Design review of a nanobody against pyridoxamine 5'-phosphate oxidase

Target, pyridoxamine 5'-phosphate oxidase from Actinomycetota (possibly a single domain): MSDRSESEAPLNILSGPWDIEQIEGFLLGTVIPIRIATAGEWPMVQSMWFRYATGQLWCATQRNSVLVARLRRQSHCGFEVAGDQPPYRGVRGFGTARIAPAAGEQTLTELLDRYLKDENQGLRDWLLKRADDEVAVILEDLSVSTWDFSGRMSPRT

Starting nanobody: QVQLVESGGGLVQAGGSLRLSCAASGRTSGIAAIGWFRQAPGKEREIVGAIVLALDMTYYADSVRGRVTISRDYAQNTVYLQMNSLKPEDTAVYYCAAIRLEGLKGPESFRNADYWGQGTQVTVSS

The predicted pose of the binder on its target:
């Protein structure tokens, strides 16, 4: 009976088999890179580490990176999170990037904790020596589509 | 399947600058980090600095901090090591190395990187 407006929903779901709980579960639990597409004279795609937080995809990069420069000129970007191994499934879409310098160190720390297992603490600490050069890149206002071929790709494929 | 080619080494006077390049080719989509290393005669190979590509995050060894910068050129798929205020003790063969994501487990990962360049000599005269 309760109706959530589009502005209150964490994501705008355009198509595909997954509901919001499945999309959020995939983004929270699937530790693979996001691919971000940015505008310019030519589109460019690069892989990043990400963390999902209710309706937002959080990345970190250097303040002077090509990614930041492109997003400051045009904040609209595309993205995809999907592996290249069976079963083939994923989330793709678009959104608006916001650059948040004050959140850079915290975001970097969370990404290192997500992508580098606990046994990698020496590497984590080693990488954090330059954390003050990082900014957060936050993809928000997300519109997404999903695909899931798990049923078609069970053990026989 | 990944090839790394260094360039830019040479002879330079103390206090001078040099920019090394590491051009990557082949199946580079799985590379998570690029590191720069050096080895002086009679010494163990040591890390100079590295970049974690997914974060554009750089770090530098204490021995060169403040004097080197790692950057990248996405159009040419190239990682650079800019070295300034060079000292005779920076004389070494400099290598770039690449690590796939599945191999990025700790600081030791850079000693056993998946792919290595051939090395380029940097000689700093007093």
């Amino acid at each position: 009976m309760s109706d959530r407006s589009e502005s209150e929903a964490p994501l705008n779901i355009l198509s595909g088999p997954w509901d919001i709980e499945q999309i959020e579960g995939f983004l929270l639990g699937t530790v693979i890179p996001i691919r971000i597409a940015t505008a310019g004279e030519w589109p460019m795609v690069q892989s990043m580490w990400f963390r999902y937080a209710t309706g937002q995809l959080w990345c970190a990069t250097q303040r002077n990176s090509v990614l930041v420069a492109r997003l400051r000129r045009q904040s609209h970007c595309g993205f995809e999170v999907a592996g290249d191994q069976p079963p083939y499934r994923g989330v793709r879409g678009f959104g608006t990037a916001r650059i948040a310098p004050a959140a850079g160190e915290q975001t970097l720390t969370e990404l290192l904790d997500r992508y580098l297992k606990d046994e990698n603490q020496g590497l984590r600490d080693w990488l954090l020596k330059r954390a003050d050069d990082e900014v957060a890149v936050i993809l928000e206002d997300l519109s997404v589509s999903t695909w899931d071929f798990s049923g078609r790709m069970s053990p026989r494929t | 399947q990944v090839q790394l080619v260094e360039s830019g080494g040479g002879l330079v006077q103390a206090g001078g600058s040099l920019r090394l390049s590491c051009a990557a080719s082949g199946r580079t989509s799985g590379i998570a980090a690029i590191g720069w290393f050096r080895q002086a005669p009679g010494k163990e190979r040591e890390i100079v600095g590295a970049i974690v590509l997914a974060l554009d995050m750089t770090y530098y060894a204490d021995s060169v901090r403040g004097r080197v910068t790692i950057s990248r050129d996405y159009a040419q798929n190239t990682v650079y090591l800019q070295m300034n205020s060079l000292k005779p003790e920076d004389t070494a063969v400099y290598y770039c190395a690449a690590i796939r994501l599945e191999g990025l487990k700790g600081p030791e990962s850079f000693r056993n990187a998946d792919y290595w360049g051939q090395g380029t000599q940097v000689t700093v005269s007093s």

The site on the target combined a hydrophobic surface, including W49 and the helical residues L108, L123, W126 and L127, with polar strand residues such as Q46, T61, Q62 and E134. The starting binder met it mainly through CDR2, from V52 to Y59. CDR3 reached target W49, N120, L123 and W126, and framework residue Y74 lay against target M44, Q46 and V66. Numbering is sequential along each chain and follows no antibody scheme.

All structures and binding changes here were computed predictions, not experimental observations. Each variant was made from the parent sequence, meaning the best design up to that point, and compared with it.

The first variant made M57I and K105T, and was predicted to bind the target about equally well. In CDR2, isoleucine kept methionine's packing against target L108, L127 and E134 but not R130. In CDR3, a backbone hydrogen bond to target N120 gave way to main-chain bonding with G122 and L123, and binder D56 gained a hydrogen bond to target Q46. The gains and losses may have cancelled, and neither replacement was kept.

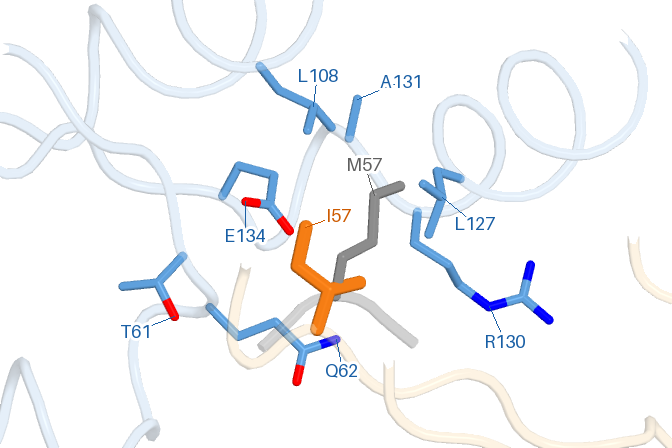
M57I near target L108, L127, R130 and E134, with the old side chain in gray, the new one in orange and target residues in blue. These views use one predicted model apiece and draw its polar contacts as dashes; the discussion ignores those that don't recur across predictions.

Per the model, binding after L53I and L55W in CDR2 moved downward. Binder L53 had only grazed target S47, whereas L55 had rested against W49 and L108. The variant could not be placed reliably, so its contacts were unknown. Crowding by the large indole was plausible, though the two effects could not be separated. The parent sequence stood.

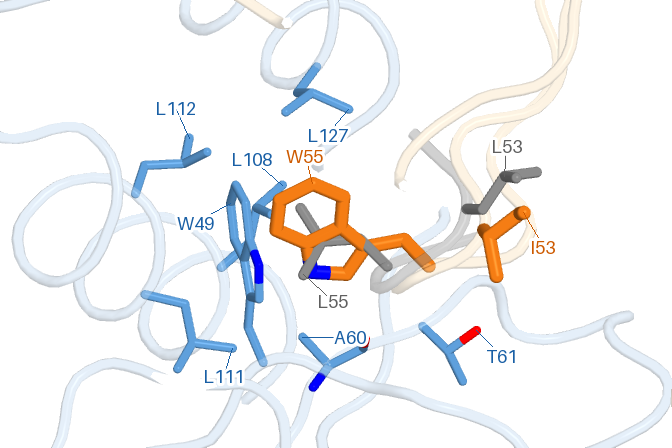
L53I and L55W, with target W49, L108, L112 and L127.

According to the prediction, D56N with Y59D made the binder no better or worse at holding the target. Asparagine retained the hydrogen bond to target T61, suggesting that this bond needed no negative charge. Aspartate at 59 lost tyrosine's contact with target L127, but still lay against W126 and added a hydrogen bond to it. An aromatic ring thus seemed dispensable at this CDR2 position. The pair was not carried forward.

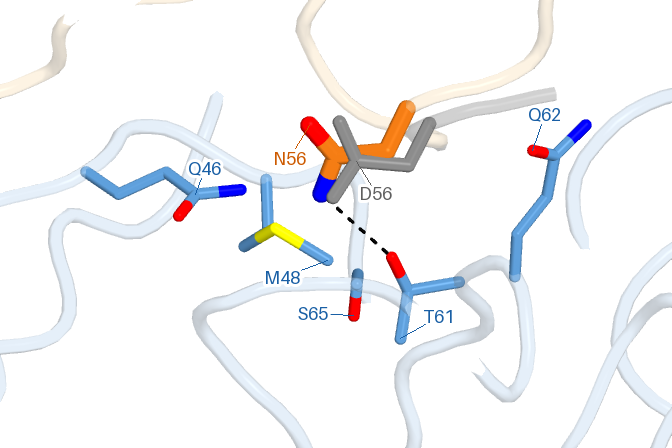
D56N beside target Q46, M48, T61, Q62 and S65.

With A54M installed, the nanobody was predicted to be a superior binder. Alanine at this CDR2 position had touched target M48 and W49. Methionine kept those contacts and extended to P33 and S47, while its backbone formed a hydrogen bond with that of W49. The longer, flexible side chain probably covered surface that a methyl group could not reach, and may have settled the loop against the target's main chain. A54M entered the parent sequence.

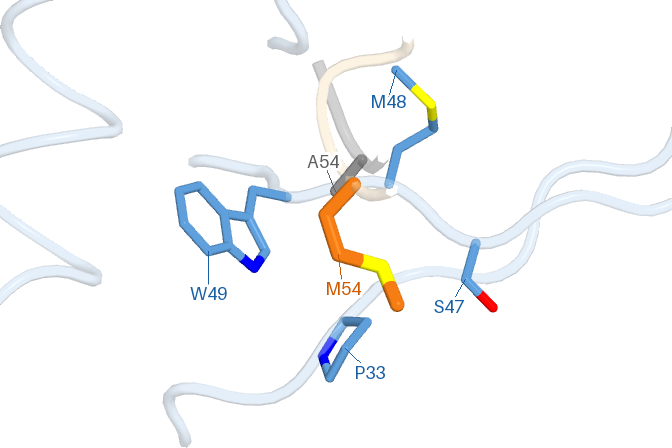
A54M with target P33, S47, M48 and W49.

Under V52K and L55F, predicted binding was severely impaired. Binder V52 had been in marginal contact with target L127, and L55 had packed against W49 and L108 while its backbone bonded to T61. No dependable complex emerged. A charge beside hydrophobic surface and a rigid ring in place of leucine could each have been costly, and both were discarded.

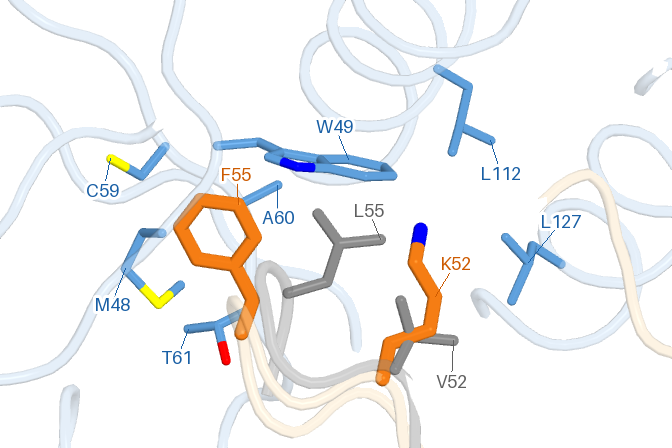
V52K and L55F, overlaid on the parent's pose, with target W49, T61, L112 and L127.

When L55F was made alone, the binder was expected to bind the target worse. Its position on the target was again uncertain. Phenylalanine is hydrophobic too, so the space by target W49 and L108 seemed to select for shape as well. The milder loss suggested that V52K had added to the previous one. Leucine stayed.

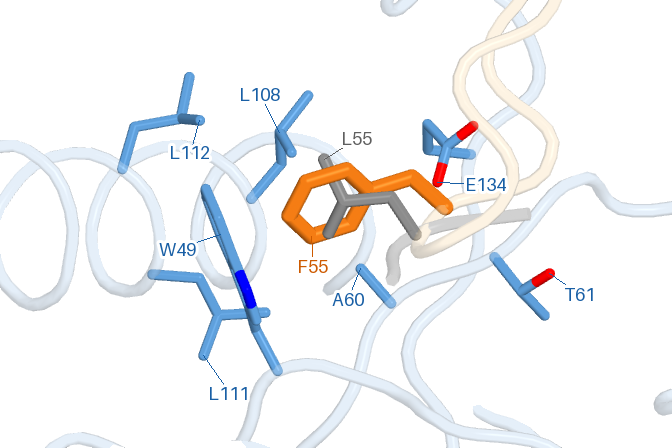
L55F among target W49, T61, L108, L111 and L112.

Modelled binding after L55W alone moved sharply downward. No trustworthy pose showed what became of leucine's packing against target W49 and L108 or its backbone bond to T61. Tryptophan fared worse than phenylalanine on the same parent sequence, as would be expected if room were limited, and it was dropped.

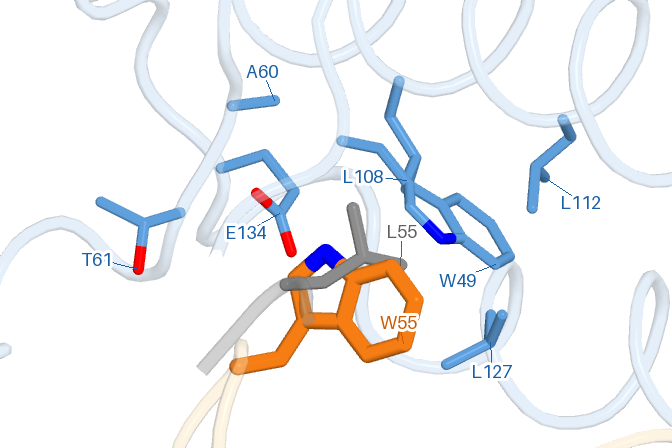
L55W among target W49, T61, L108, L127 and E134.

The prediction was that L55M with K105Y made the binder worse at holding the target. Binder K105 had only brushed target E119, N120, G122 and L123, so L55 had more packing to lose. The variant had no well-defined placement. Unbranched methionine may have fitted target W49 and L108 less snugly, but the tyrosine could also have been responsible. Neither was retained.

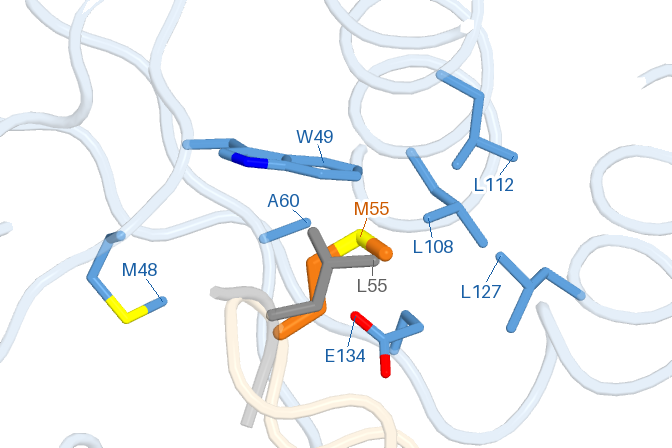
L55M with target M48, W49, L108, L112 and L127.

With L55V and M57D in place, the design was a far inferior binder in the model. Binder M57 had lain against target Q62, L108 and E134, and the new contacts could not be determined. Valine may have been too short to reach target W49 and L108, while aspartate would have brought a negative charge near E134. The parent sequence was unchanged.

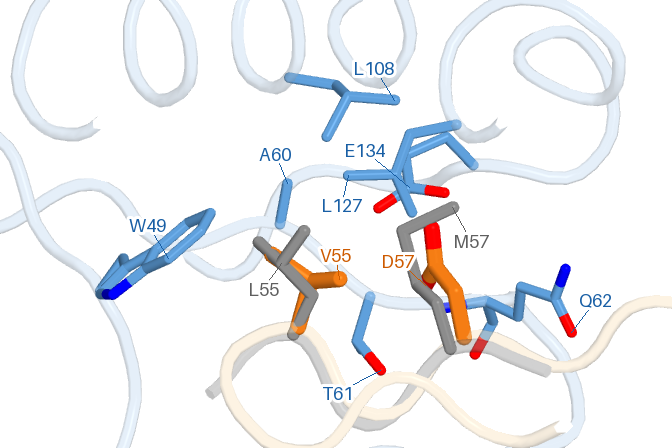
L55V and M57D with target W49, Q62, L108 and E134.

Under K105R and P107L in CDR3, computed binding was preserved. Where lysine had made only glancing contact, arginine packed against target E119 and N120 and formed a main-chain hydrogen bond with L123. Leucine sat against target W126, as proline had. The added contacts brought no evident benefit, and the pair was left behind.

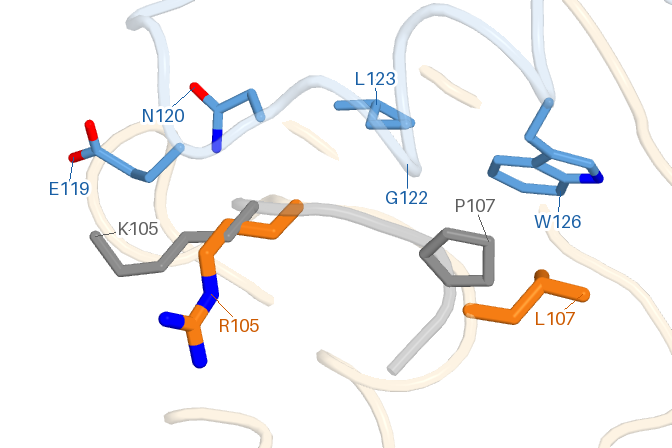
K105R and P107L beside target E119, N120, G122, L123 and W126.

Per the model, L104Y moved binding downward. This CDR3 leucine had packed against target L123 and hydrogen-bonded through its backbone to N120, but tyrosine held no lasting contact with the target. The larger, more polar ring apparently could not occupy the same spot, and the replacement was rejected.

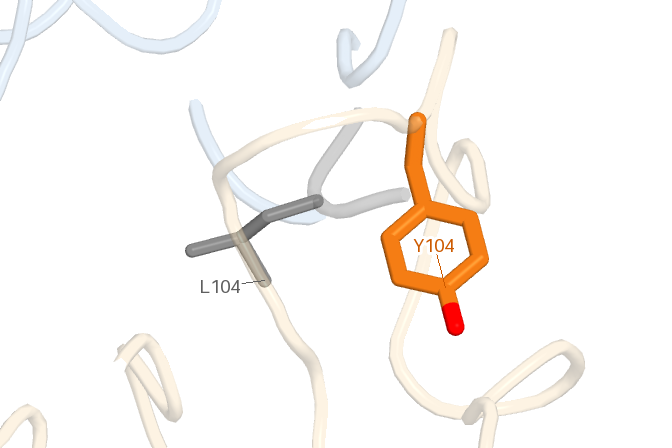
L104Y, with the parent overlaid on the variant's pose and no target residue within drawing range.

According to the prediction, L104M left the binder about as good at holding the target as before. Methionine reproduced both the packing against target L123 and the backbone bond to N120. Taken with the tyrosine result, this suggested that a nonaromatic hydrophobic chain of about leucine's size suited the position. The parent sequence kept L104.

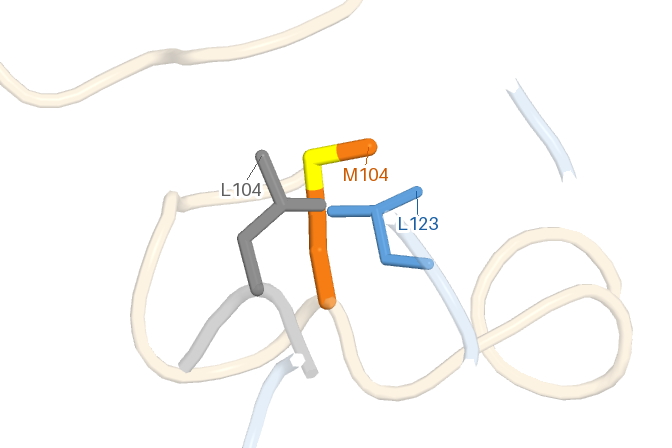
L104M next to target L123.

With L55H and F110T installed, the nanobody was predicted to be a much poorer binder, and no reliable pose was found. F110 in CDR3 had made no consistent target contact in this parent sequence. Suspicion therefore fell on putting a polar imidazole by target W49 and L108, although F110T might have altered the shape of CDR3. Both were dropped.

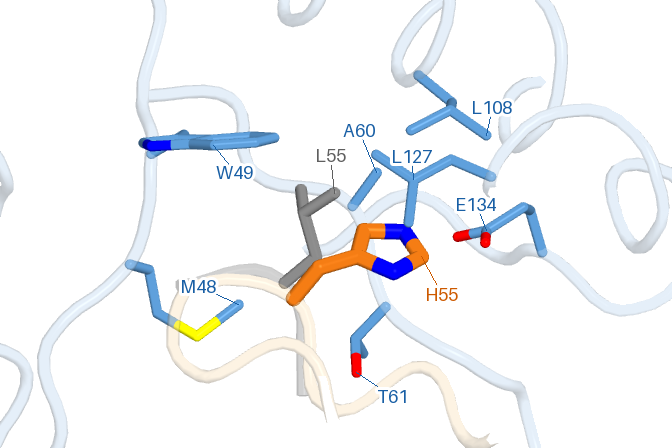
L55H among target M48, W49, T61, L108 and L127.

Under M57S and N112Y, predicted binding to the target was improved. Serine gave up methionine's packing against target L108 and E134, but stayed against Q62 and hydrogen-bonded to its backbone. Binder D56 gained hydrogen bonds to the backbone of target V66 and L67, and binder R65 formed a salt bridge with target D132. A small polar residue may have let CDR2 seat differently. Position 112 in CDR3 had no stable target contact before or after, though an indirect contribution could not be excluded. Both replacements joined the parent sequence.

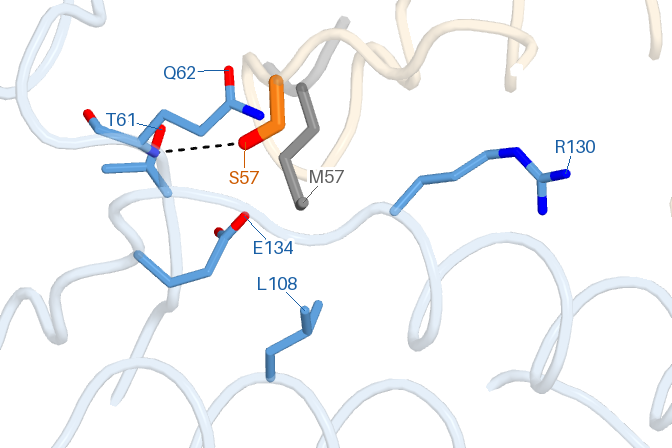
M57S with target T61, Q62, L108, R130 and E134.

Once S57N and Y59M were made, the binder was expected to bind the target better. Asparagine kept serine's interactions with target Q62, and its longer amide side chain also hydrogen-bonded to E134. Methionine kept tyrosine's packing against target W126, L127 and R130 and added K129, perhaps because a flexible chain followed the helix more closely.

Between these two positions, binder T58 gained hydrogen bonds to target R130, and in CDR3, K105 gained a main-chain bond with target L123. Binder D56 lost its packing against target M48 and S65 and its backbone bond to T61. The credit could not be divided between the replacements, and they were carried forward together.

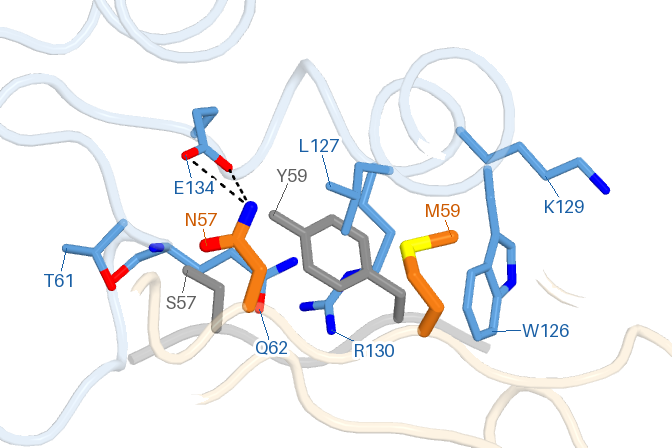
S57N and Y59M with target Q62, W126, L127, K129, R130 and E134.

After L101W, modelled binding fell far below that of the parent sequence. This CDR3 leucine had packed against target W49 and L116, whereas tryptophan left both and merely skimmed V31. A new contact between binder L55 and target L127 did not compensate. The indole was probably too bulky for the space beside W49, and L101 was retained.

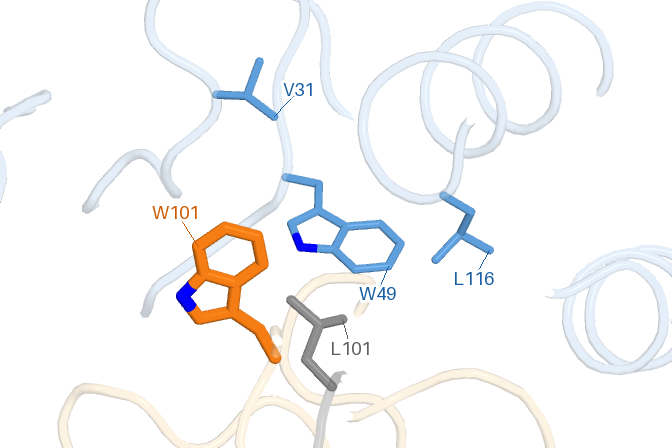
L101W with target V31, W49 and L116.

According to the prediction, N57R with L101M made the binder worse at holding the target. Arginine formed salt bridges with target D133 and E134 but lost the hydrogen bond to the Q62 backbone, and methionine kept target W49 but lost L116. Binder D56 recovered its earlier contacts, while the bonds from binder T58 to target R130 and from binder K105 to target L123 disappeared. The new charge pairing evidently did not cover these losses, whichever replacement caused them, and neither was kept.

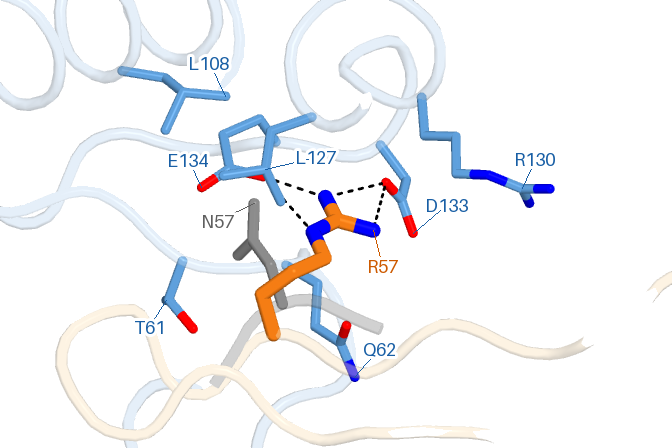
N57R near target Q62, R130, D133 and E134.

With M54P and N57Y installed, the design was computed to be a far inferior binder, with no credible placement on the target. Proline lacks a backbone amide hydrogen and constrains a loop, so it could have disrupted the main-chain bond with target W49 as well as removing methionine's packing. Tyrosine may have been too large to reproduce asparagine's bonds to target Q62 and E134. Both were discarded.

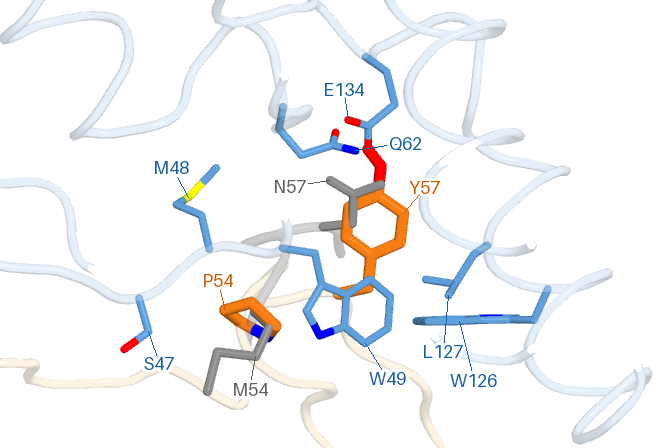
M54P and N57Y with target S47, M48, W49, Q62 and E134.

The best design overall carried A54M, M57N (by way of serine), Y59M and N112Y. It was predicted to bind far better than the starting nanobody, and its interface was modelled with confidence.

Final sequence: QVQLVESGGGLVQAGGSLRLSCAASGRTSGIAAIGWFRQAPGKEREIVGAIVLMLDNTMYADSVRGRVTISRDYAQNTVYLQMNSLKPEDTAVYYCAAIRLEGLKGPESFRYADYWGQGTQVTVSS

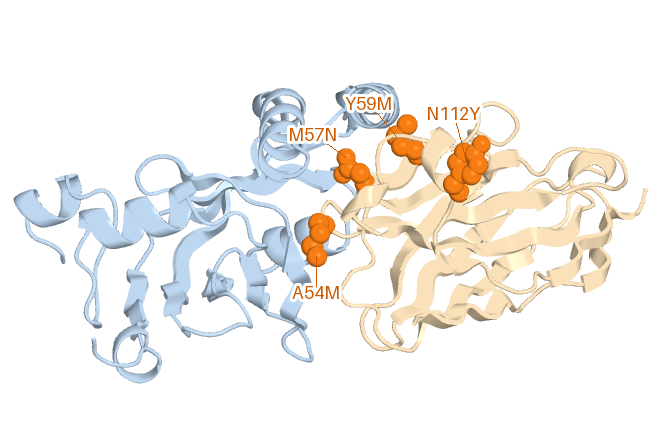
The whole final complex, with the target in pale blue, the binder in pale orange and side chains that differ from the start as orange spheres.

For this target, the predictions favored a binder that surrounded target W49 with medium-sized hydrophobic side chains: methionine at 54, which also paired with the W49 backbone, and leucines at 55 and 101, which reached target L108 and L116 respectively. Alongside them, they favored compact hydrogen-bonding residues at 56 to 58, facing target Q46, Q62, R130 and E134, with N57 doing best in combination with M59. Binder M59, I47, A50, P107 and F110 covered target W126, and Y74 held target M44, Q46 and V66, although I47, A50 and Y74 were never varied. Position 104 accepted leucine or methionine against target L123, and positions 105 and 107 tolerated some change.

The predictions argued against aromatic rings at binder positions 55, 101 and 104, and every variant that gave up L55 fared worse. Lysine at 52, proline at 54, and aspartate, arginine or tyrosine at 57 also appeared only in designs predicted to bind less well, though each was tested alongside another replacement.